# Varying a nanobody against ribosomal protein bS20

Our target was small ribosomal subunit protein bS20 from Verrucomicrobiota: MPNIKSAKRRMRSDEVKQTRNRGIKSSLKTAERRLDDAIKDGNKENTSSALKDVNSSYDRAAKHGVIHASKASRKKSRLAARANAAA

Our starting binder was this 121-residue nanobody: DVQLVESGGGLVQPGGSLRLSCAASGFTFSSYTMGWFRQAPGKEREFIGTISRLGFVTWYAVSEKGRFTISRDNSKNTLYLQMNSLRPEDTAVYYCARSPTYLDLDTVDYWGQGTLVTVSS

Predicted structure:
């Protein structure tokens, strides 16, 4: 019979990864919202910092496999273009 | 010189609360992602959570969900960790960490010296 403790340990590890991925996706949404808010407010300093925070969030998401690296690069480029156009 | 100096550690009873501070100097604080790690005796350094440059994006380790809150005050160059409902398992040296990108063990470019938190009856 399989070891019950081993089965519990594997299930807990899967739940940790799923929760981490949900947290990473949530942080992407928050970072993009803050960038959008900074652009709407016309605050150039906040827009620059918010863009760096969005870039960091996409890099983290790509490192953990939450999104594909090519998608992260495309999103970062498009968001940078939007921030630059608003300046 | 870059310095990260933690304070606020000490002895606290189980169920208690403690607020740690990390005073930053020698760099532009608002340009860096910040966060906290801890290391219990005989264990590897463990990620607690991180906070974005503007302070609006936070991310926490699943095991710390709901008990710990990270904040920063960029006007005072200070990072904070509020810890509630402390347990003996939270006994560790707590480290402030800086990253030029996102915060992970392999992206930290500067560590504080640590502050000891002991949770015991």
């Amino acid at each position: 019979m399989p070891n019950i403790k081993s089965a519990k340990r594997r299930m807990r590890s899967d739940e940790v990864k799923q929760t981490r991925n949900r947290g990473i996706k949530s942080s992407l949404k928050t970072a993009e919202r803050r960038l959008d808010d900074a652009i709407k407010d016309g605050n150039k300093e906040n827009t620059s910092s918010a863009l760096k925070d969005v870039n960091s969030s996409y890099d983290r998401a790509a490192k953990h496999g939450v999104i594909h690296a090519s998608k992260a690069s495309r999103k970062k480029s498009r968001l940078a273009a939007r921030a630059n156009a608003a300046a | 010189d870059v310095q990260l100096v933690e304070s606020g550690g000490g002895l606290v009873q189980p169920g208690g609360s403690l607020r740690l501070s990390c005073a930053a100097s020698g760099f532009t604080f608002s340009s860096y992602t910040m966060g906290w790690f801890r290391q219990a005796p005989g264990k590897e350094r463990e990620f607690i959570g991180t906070i974005s440059r503007l302070g609006f994006v936070t991310w926490y380790a699943v095991s710390e969900k709901g008990r710990f809150t990270i904040s920063r005050d960029n006007s005072k160059n200070t990072l904070y960790l509020q810890m509630n409902s402390l347990r003996p398992e939270d006994t560790a040296v707590y480290y402030c960490a800086r990253s030029p990108t996102y915060l992970d063990l392999d992206t930290v470019d500067y560590w504080g010296q640590g502050t000891l938190v002991t949770v015991s009856s």

The site lay on the target's helices, between Val16 and Lys63. It mixed small residues such as Gly23, Ser27 and Ala31 with charged ones such as Asp53, Arg60 and Lys63. Numbering is sequential along each chain, with no antibody scheme.

Every structure here was computed, and every binding outcome was predicted from a modelled interface, not measured. Each candidate was made from the best design so far, the parent.

## 1. R53Y, V57I, W59L

Against the starting design, R53Y, V57I and W59L were predicted to make a far better binder. Tyr53 kept packing on target Lys52 but gave up arginine's salt bridge to target Asp53. Ile57 traded target Ser27 for Asp53. Tryptophan had covered target Arg20, Gly23, Ile24 and Arg60, whereas Leu59 met only Gly23. These thinner contacts did not explain the gain. This candidate became the parent.

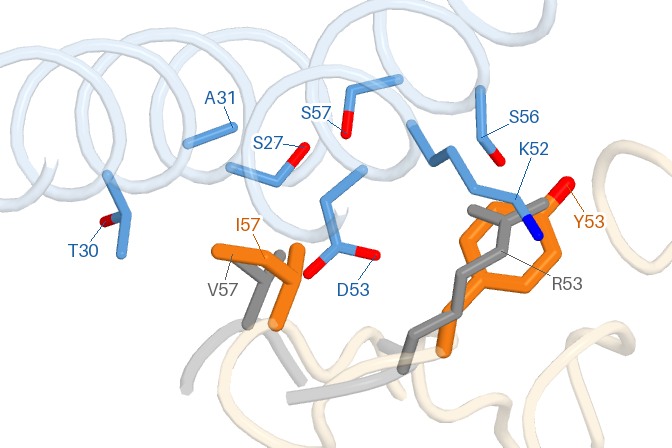
R53Y and V57I near target Ala31, Lys52 and Asp53, with old side chains gray, new ones orange and target residues blue. Each close-up shows one of several predicted models, with close polar atoms joined by dashes; the text follows the consensus of the predictions, so the two can differ.

## 2. S52H, F56Y, I57L, Y102E

Predicted binding under S52H, F56Y, I57L and Y102E was severely impaired, and no reliable pose emerged. The binder's Tyr102 had rested on target Asp59, Arg60 and Lys63, so glutamate may have sacrificed packing while bringing two acids together. The parent stayed.

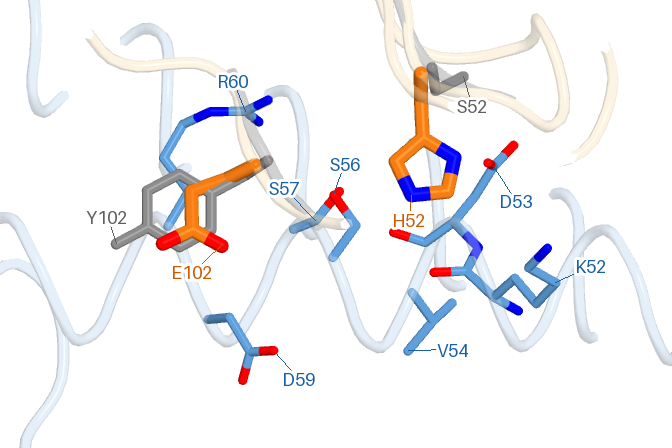
Y102E and S52H on the parent's pose, near target Asp53, Asp59 and Arg60.

## 3. T50N, Y53M, D104A

When T50N, Y53M and D104A entered the parent, modelled binding declined sharply, and they were dropped. The new pose was uncertain, but methionine removed a ring that had lain against target Lys52 and Ser56, and alanine removed an aspartate that had hydrogen-bonded to target His64. Either loss could have mattered.

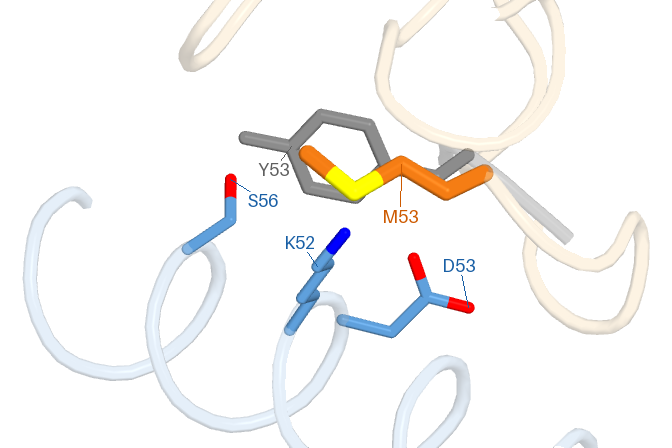
Y53M beside target Lys52, Asp53 and Ser56.

## 4. T33I, Y53R, Y102I, L103I

T33I, Y53R, Y102I and L103I were expected to weaken binding greatly, so the parent stood. Arginine could in principle have regained target Asp53, but there was no dependable structure to check. Branched Ile102 may have been too short to cover target Asp59, Arg60 and Lys63 as tyrosine had.

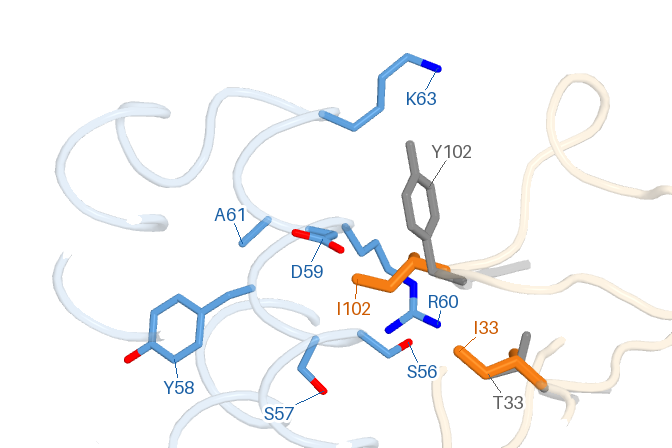
Y102I and T33I on the parent's pose, near target Ser56, Arg60 and Lys63.

## 5. S52G, Y53R, I57V, D106E

Against the parent, S52G, Y53R, I57V and D106E were predicted to give a better binder. Arg53 recovered its salt bridge to target Asp53 and its hydrogen bonds to target Ser56 and the Lys52 backbone. Val57 returned to target Ser27, and Glu106 kept the salt bridge to target Lys63.

Gly52, like serine, only grazed target Asp53, though it may have let the loop settle closer. Nearby, the binder's Leu54 regained a backbone hydrogen bond to that aspartate, and its Tyr102 again met target Ser56. No mutation could be credited alone, and all four went forward as the new parent.

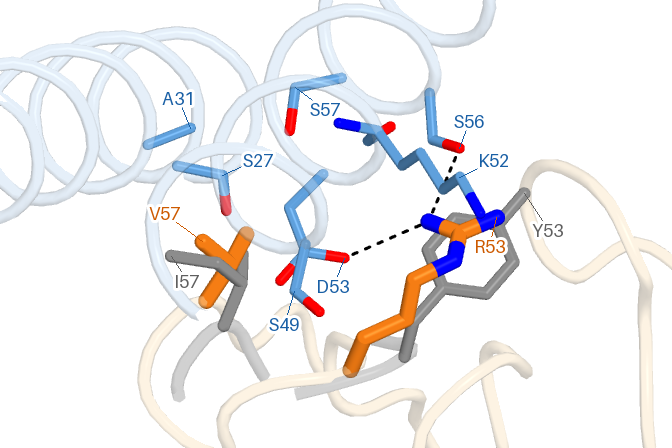
I57V and Y53R near target Ser27, Asp53 and Ser56.

## 6. V57I, L59W, L105E, E106D

Computed binding under V57I, L59W, L105E and E106D was greatly impaired, and the parent remained. Ile57 exchanged target Ser27 for Asp53. Trp59 left target Gly23 and reached Arg20, which lost its contact with the binder's Val62, perhaps through crowding. Asp106 still paired with target Lys63, and binder position 105 had no steady contact before or after.

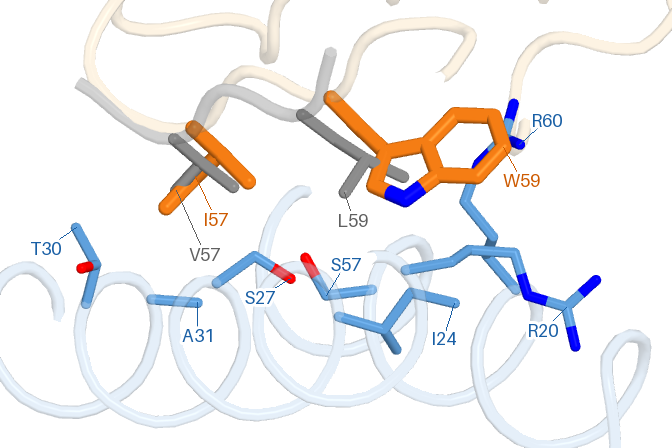
V57I and L59W near target Arg20, Ile24 and Thr30.

## 7. T33Y, G52S, Y102K, V108A

With T33Y, G52S, Y102K and V108A introduced, predicted binding fell steeply, and the candidate was set aside. Its placement was unresolved. Lys102 may have been repelled by target Arg60 and Lys63, where tyrosine had packed, and Tyr33 added bulk where threonine had only brushed target Ser56.

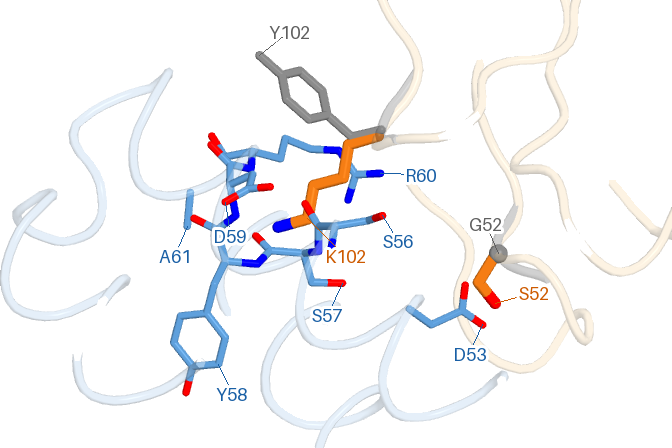
Y102K and G52S on the parent's pose, near target Asp53, Asp59 and Arg60.

## 8. G52Y, L54Y, V57I

G52Y, L54Y and V57I were expected to weaken binding drastically and were not kept. The binder's Leu54 had fitted against target Ser49 and Ala50, with its Gly52 near target Asp53. Two added rings might have overfilled that space, although no trustworthy pose confirmed it.

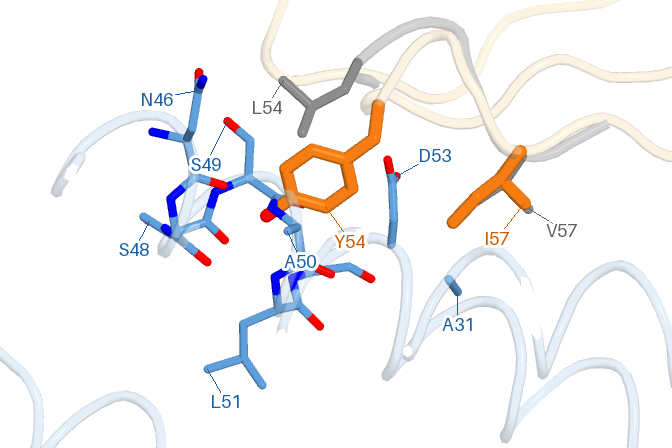
V57I and L54Y on the parent's pose, near target Ala31, Ser49 and Ala50.

## 9. S30Q, R53Y, E106W

Against the parent, S30Q, R53Y and E106W were predicted to leave a far poorer binder, with no settled pose. The side chains that formed salt bridges to target Asp53 and Lys63 were both gone. Candidate 1 had accommodated Tyr53, so the combination may have been at fault. The parent held.

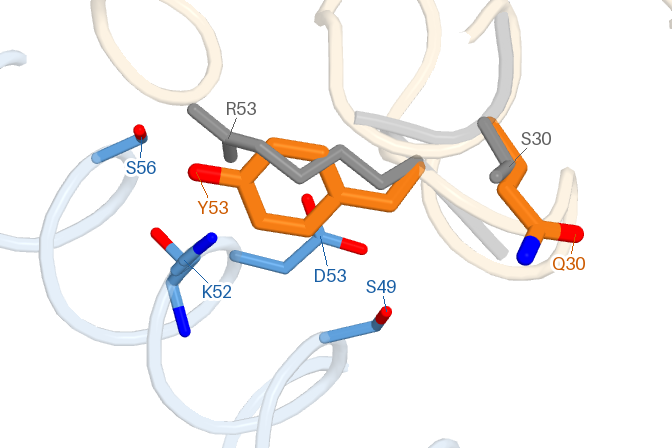
R53Y and S30Q on the parent's pose, near target Ser49, Lys52 and Asp53.

## 10. T33R, R53E, L103H

Modelled binding under T33R, R53E and L103H was heavily impaired, and nothing was carried forward. The new contacts could not be established. Still, Glu53 reversed the charge that had paired with target Asp53, plausibly turning attraction into repulsion.

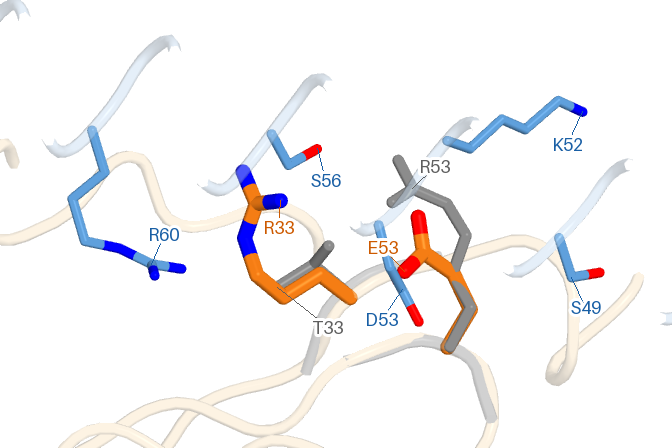
R53E and T33R on the parent's pose, near target Asp53, Ser56 and Arg60.

## 11. F56I, Y102F, L103T, E106S

When F56I, Y102F, L103T and E106S were introduced, computed binding dropped far below that of the parent, which stayed. Phe102 preserved a ring, but Ile56 removed the one against target Arg34, and Ser106 had no charge to offer target Lys63. With the pose in doubt, these remained only possible causes.

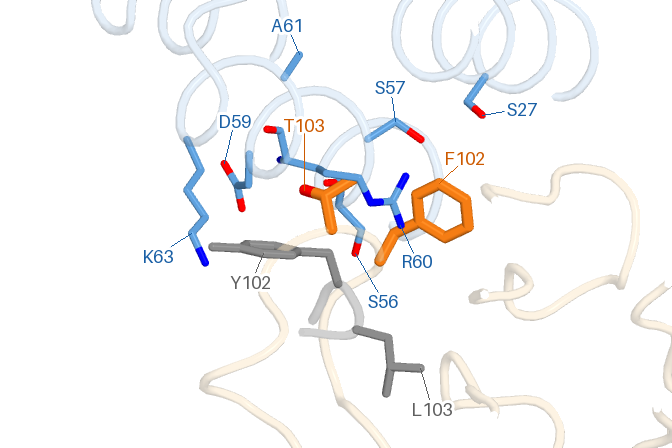
Y102F and L103T on the parent's pose, near target Asp59, Arg60 and Lys63.

## 12. T33S, T50Q, Y102D

T33S, T50Q and Y102D were expected to weaken binding, and the parent was retained. Here we saw new polar contacts: Gln50 hydrogen-bonded to target Arg60, and Asp102 formed a salt bridge with it, while Ser33 stayed peripheral. Yet tyrosine's packing on target Ser56, Asp59 and Lys63 vanished. The new bonds apparently did not repay that loss.

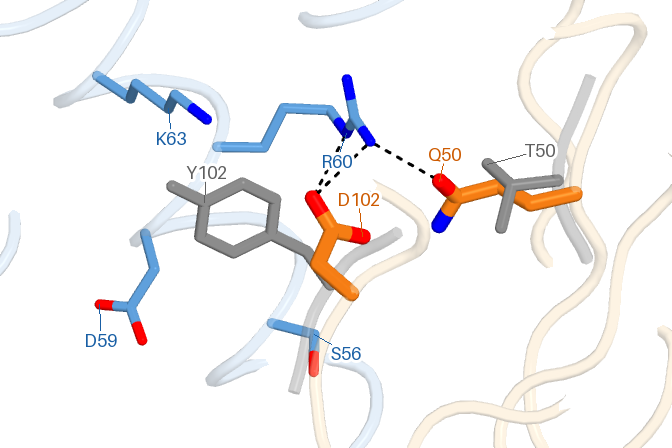
Y102D and T50Q near target Ser56, Asp59, Arg60 and Lys63.

## 13. T50A, F56I, D104E

Compared with the parent, T50A, F56I and D104E were predicted to yield a much poorer binder and were discarded. No clear pose emerged. Binder Thr50 and Asp104 had hardly met the target, which cast some suspicion on losing the Phe56 ring from target Arg34.

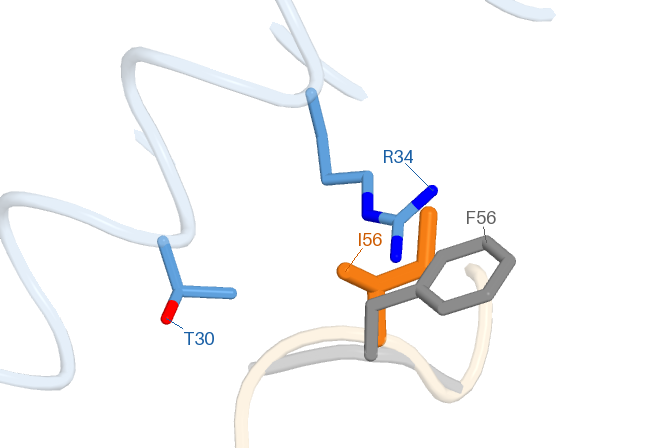
F56I on the parent's pose, beside target Thr30 and Arg34.

## 14. F56Y, L59W, Y102V, L103I

Predicted binding under F56Y, L59W, Y102V and L103I was strongly impaired, leaving the parent in place. The geometry was uncertain. Trp59 may have been too bulky where leucine had met target Gly23, Ile24 and Arg60, and Val102 too small to replace tyrosine.

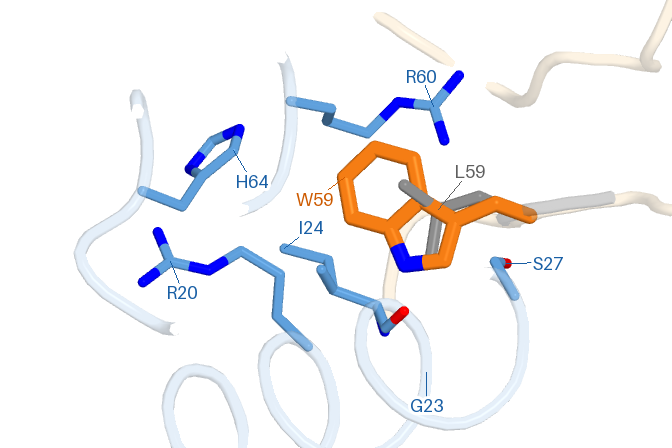
L59W on the parent's pose, near target Gly23, Ile24 and Arg60.

## 15. V57I, T58K, L59W, Y102K

Once V57I, T58K, L59W and Y102K were added, modelled binding declined severely, and the parent was kept. The binder's Thr58 had made a backbone hydrogen bond to target Ser27, whose fate was unknown without a credible pose. Two extra lysines may also have suited this positively charged surface poorly.

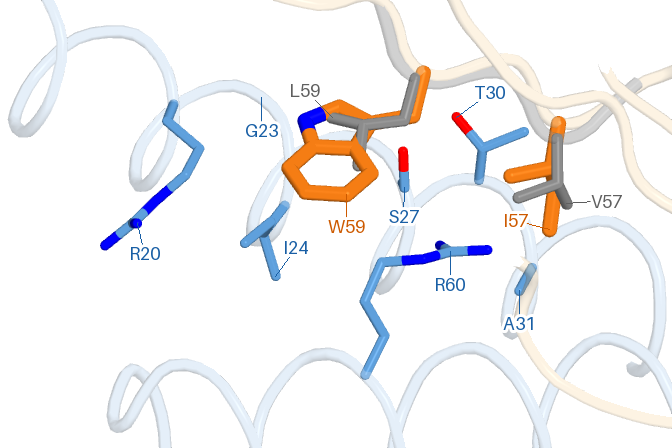
V57I and L59W on the parent's pose, near target Ile24, Ser27 and Arg60.

## 16. G52V, V57F, Y102L, D104K

G52V, V57F, Y102L and D104K were expected to weaken binding greatly and went no further. The binder could not be placed reliably. Phe57 may have crowded target Ser27, Thr30 and Ala31, where valine had fitted, while Lys104 risked repelling target Lys63.

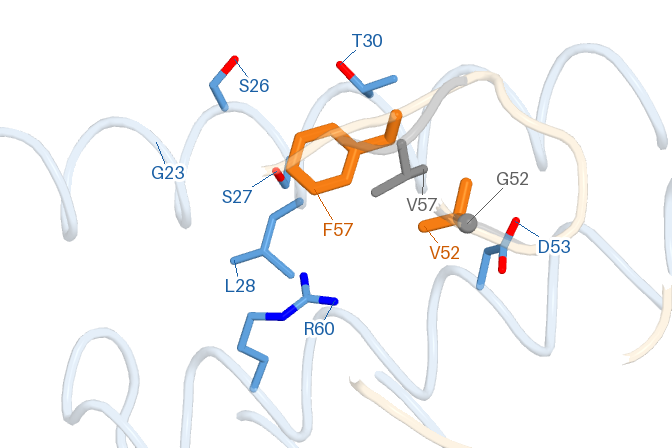
V57F and G52V on the parent's pose, near target Ser27, Thr30 and Asp53.

## 17. V57I, L59W, E106D

Against the parent, V57I, L59W and E106D were predicted to make a far poorer binder and were rejected. All three positions kept their partners, with Ile57 adding target Asp53 and Trp59 adding target Arg20. But the binder's Val62 again lost that arginine.

This was candidate 6 without L105E, so a large decline did not require that mutation. Because Ile57 and Asp106 had both been present in candidate 1, tryptophan seemed the likeliest cause, though it was never tested alone.

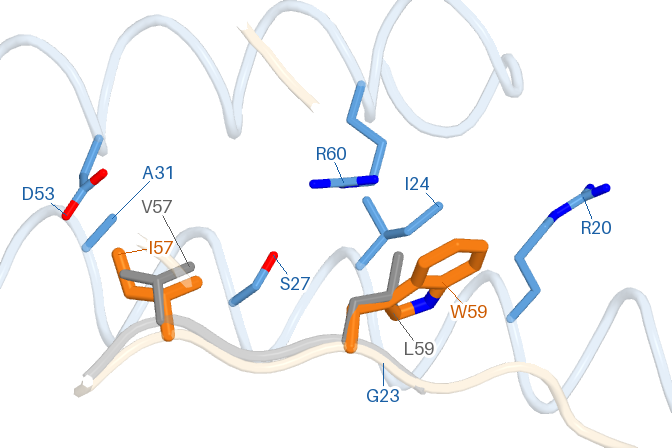
V57I and L59W near target Arg20, Gly23, Ser27 and Asp53.

## 18. G52S, V57I, T58E, D104N

Computed binding under G52S, V57I, T58E and D104N was much impaired, and the parent stayed. Ser52 and Ile57 had been accommodated earlier. Glu58 added charge beside target Ser27, and Asn104 removed it near target Lys63, but without a firm pose the contacts offered no explanation.

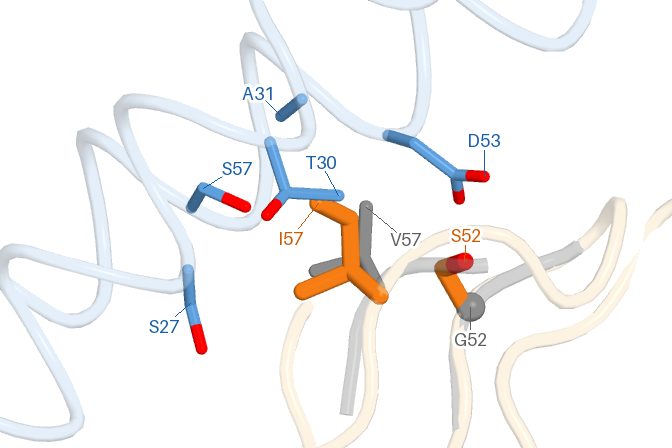
V57I and G52S on the parent's pose, near target Ser27, Ala31 and Asp53.

## What this target wanted

The best design overall was candidate 5: DVQLVESGGGLVQPGGSLRLSCAASGFTFSSYTMGWFRQAPGKEREFIGTIGRLGFVTLYAVSEKGRFTISRDNSKNTLYLQMNSLRPEDTAVYYCARSPTYLDLETVDYWGQGTLVTVSS

It differed from the start by S52G, W59L and D106E and was predicted to bind far better, with moderate confidence in its modelled interface.

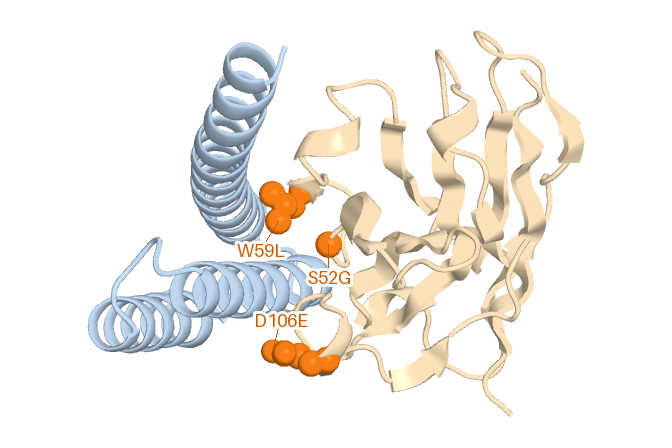
The whole final complex, with the target pale blue, the binder pale orange and side chains differing from the start as orange spheres.

In the binder's CDR2 loop, the predictions favored Arg53 to pair with target Asp53, next to a tiny Gly52. They favored nonpolar side chains sized to their patches: Leu54 on target Ser49 and Ala50, aromatic Phe56 on target Arg34, compact Val57 on target Ser27, Thr30 and Ala31, and Leu59 on target Gly23, Ile24 and Arg60. The framework's Val62 extended this packing to target Val16, Thr19 and Arg20.

In CDR3, they favored the Tyr102 ring across target Ser56, Asp59, Arg60 and Lys63, with an acid at binder position 106 for that lysine. Binder Thr58 and Thr101 added backbone hydrogen bonds.

Because mutations always came in groups, each preference remained an inference. With that caution, the predictions favored avoiding bulky residues at binder positions 52 and 57, an acid at 53, tryptophan at 59, and the loss of a ring at 56 or 102.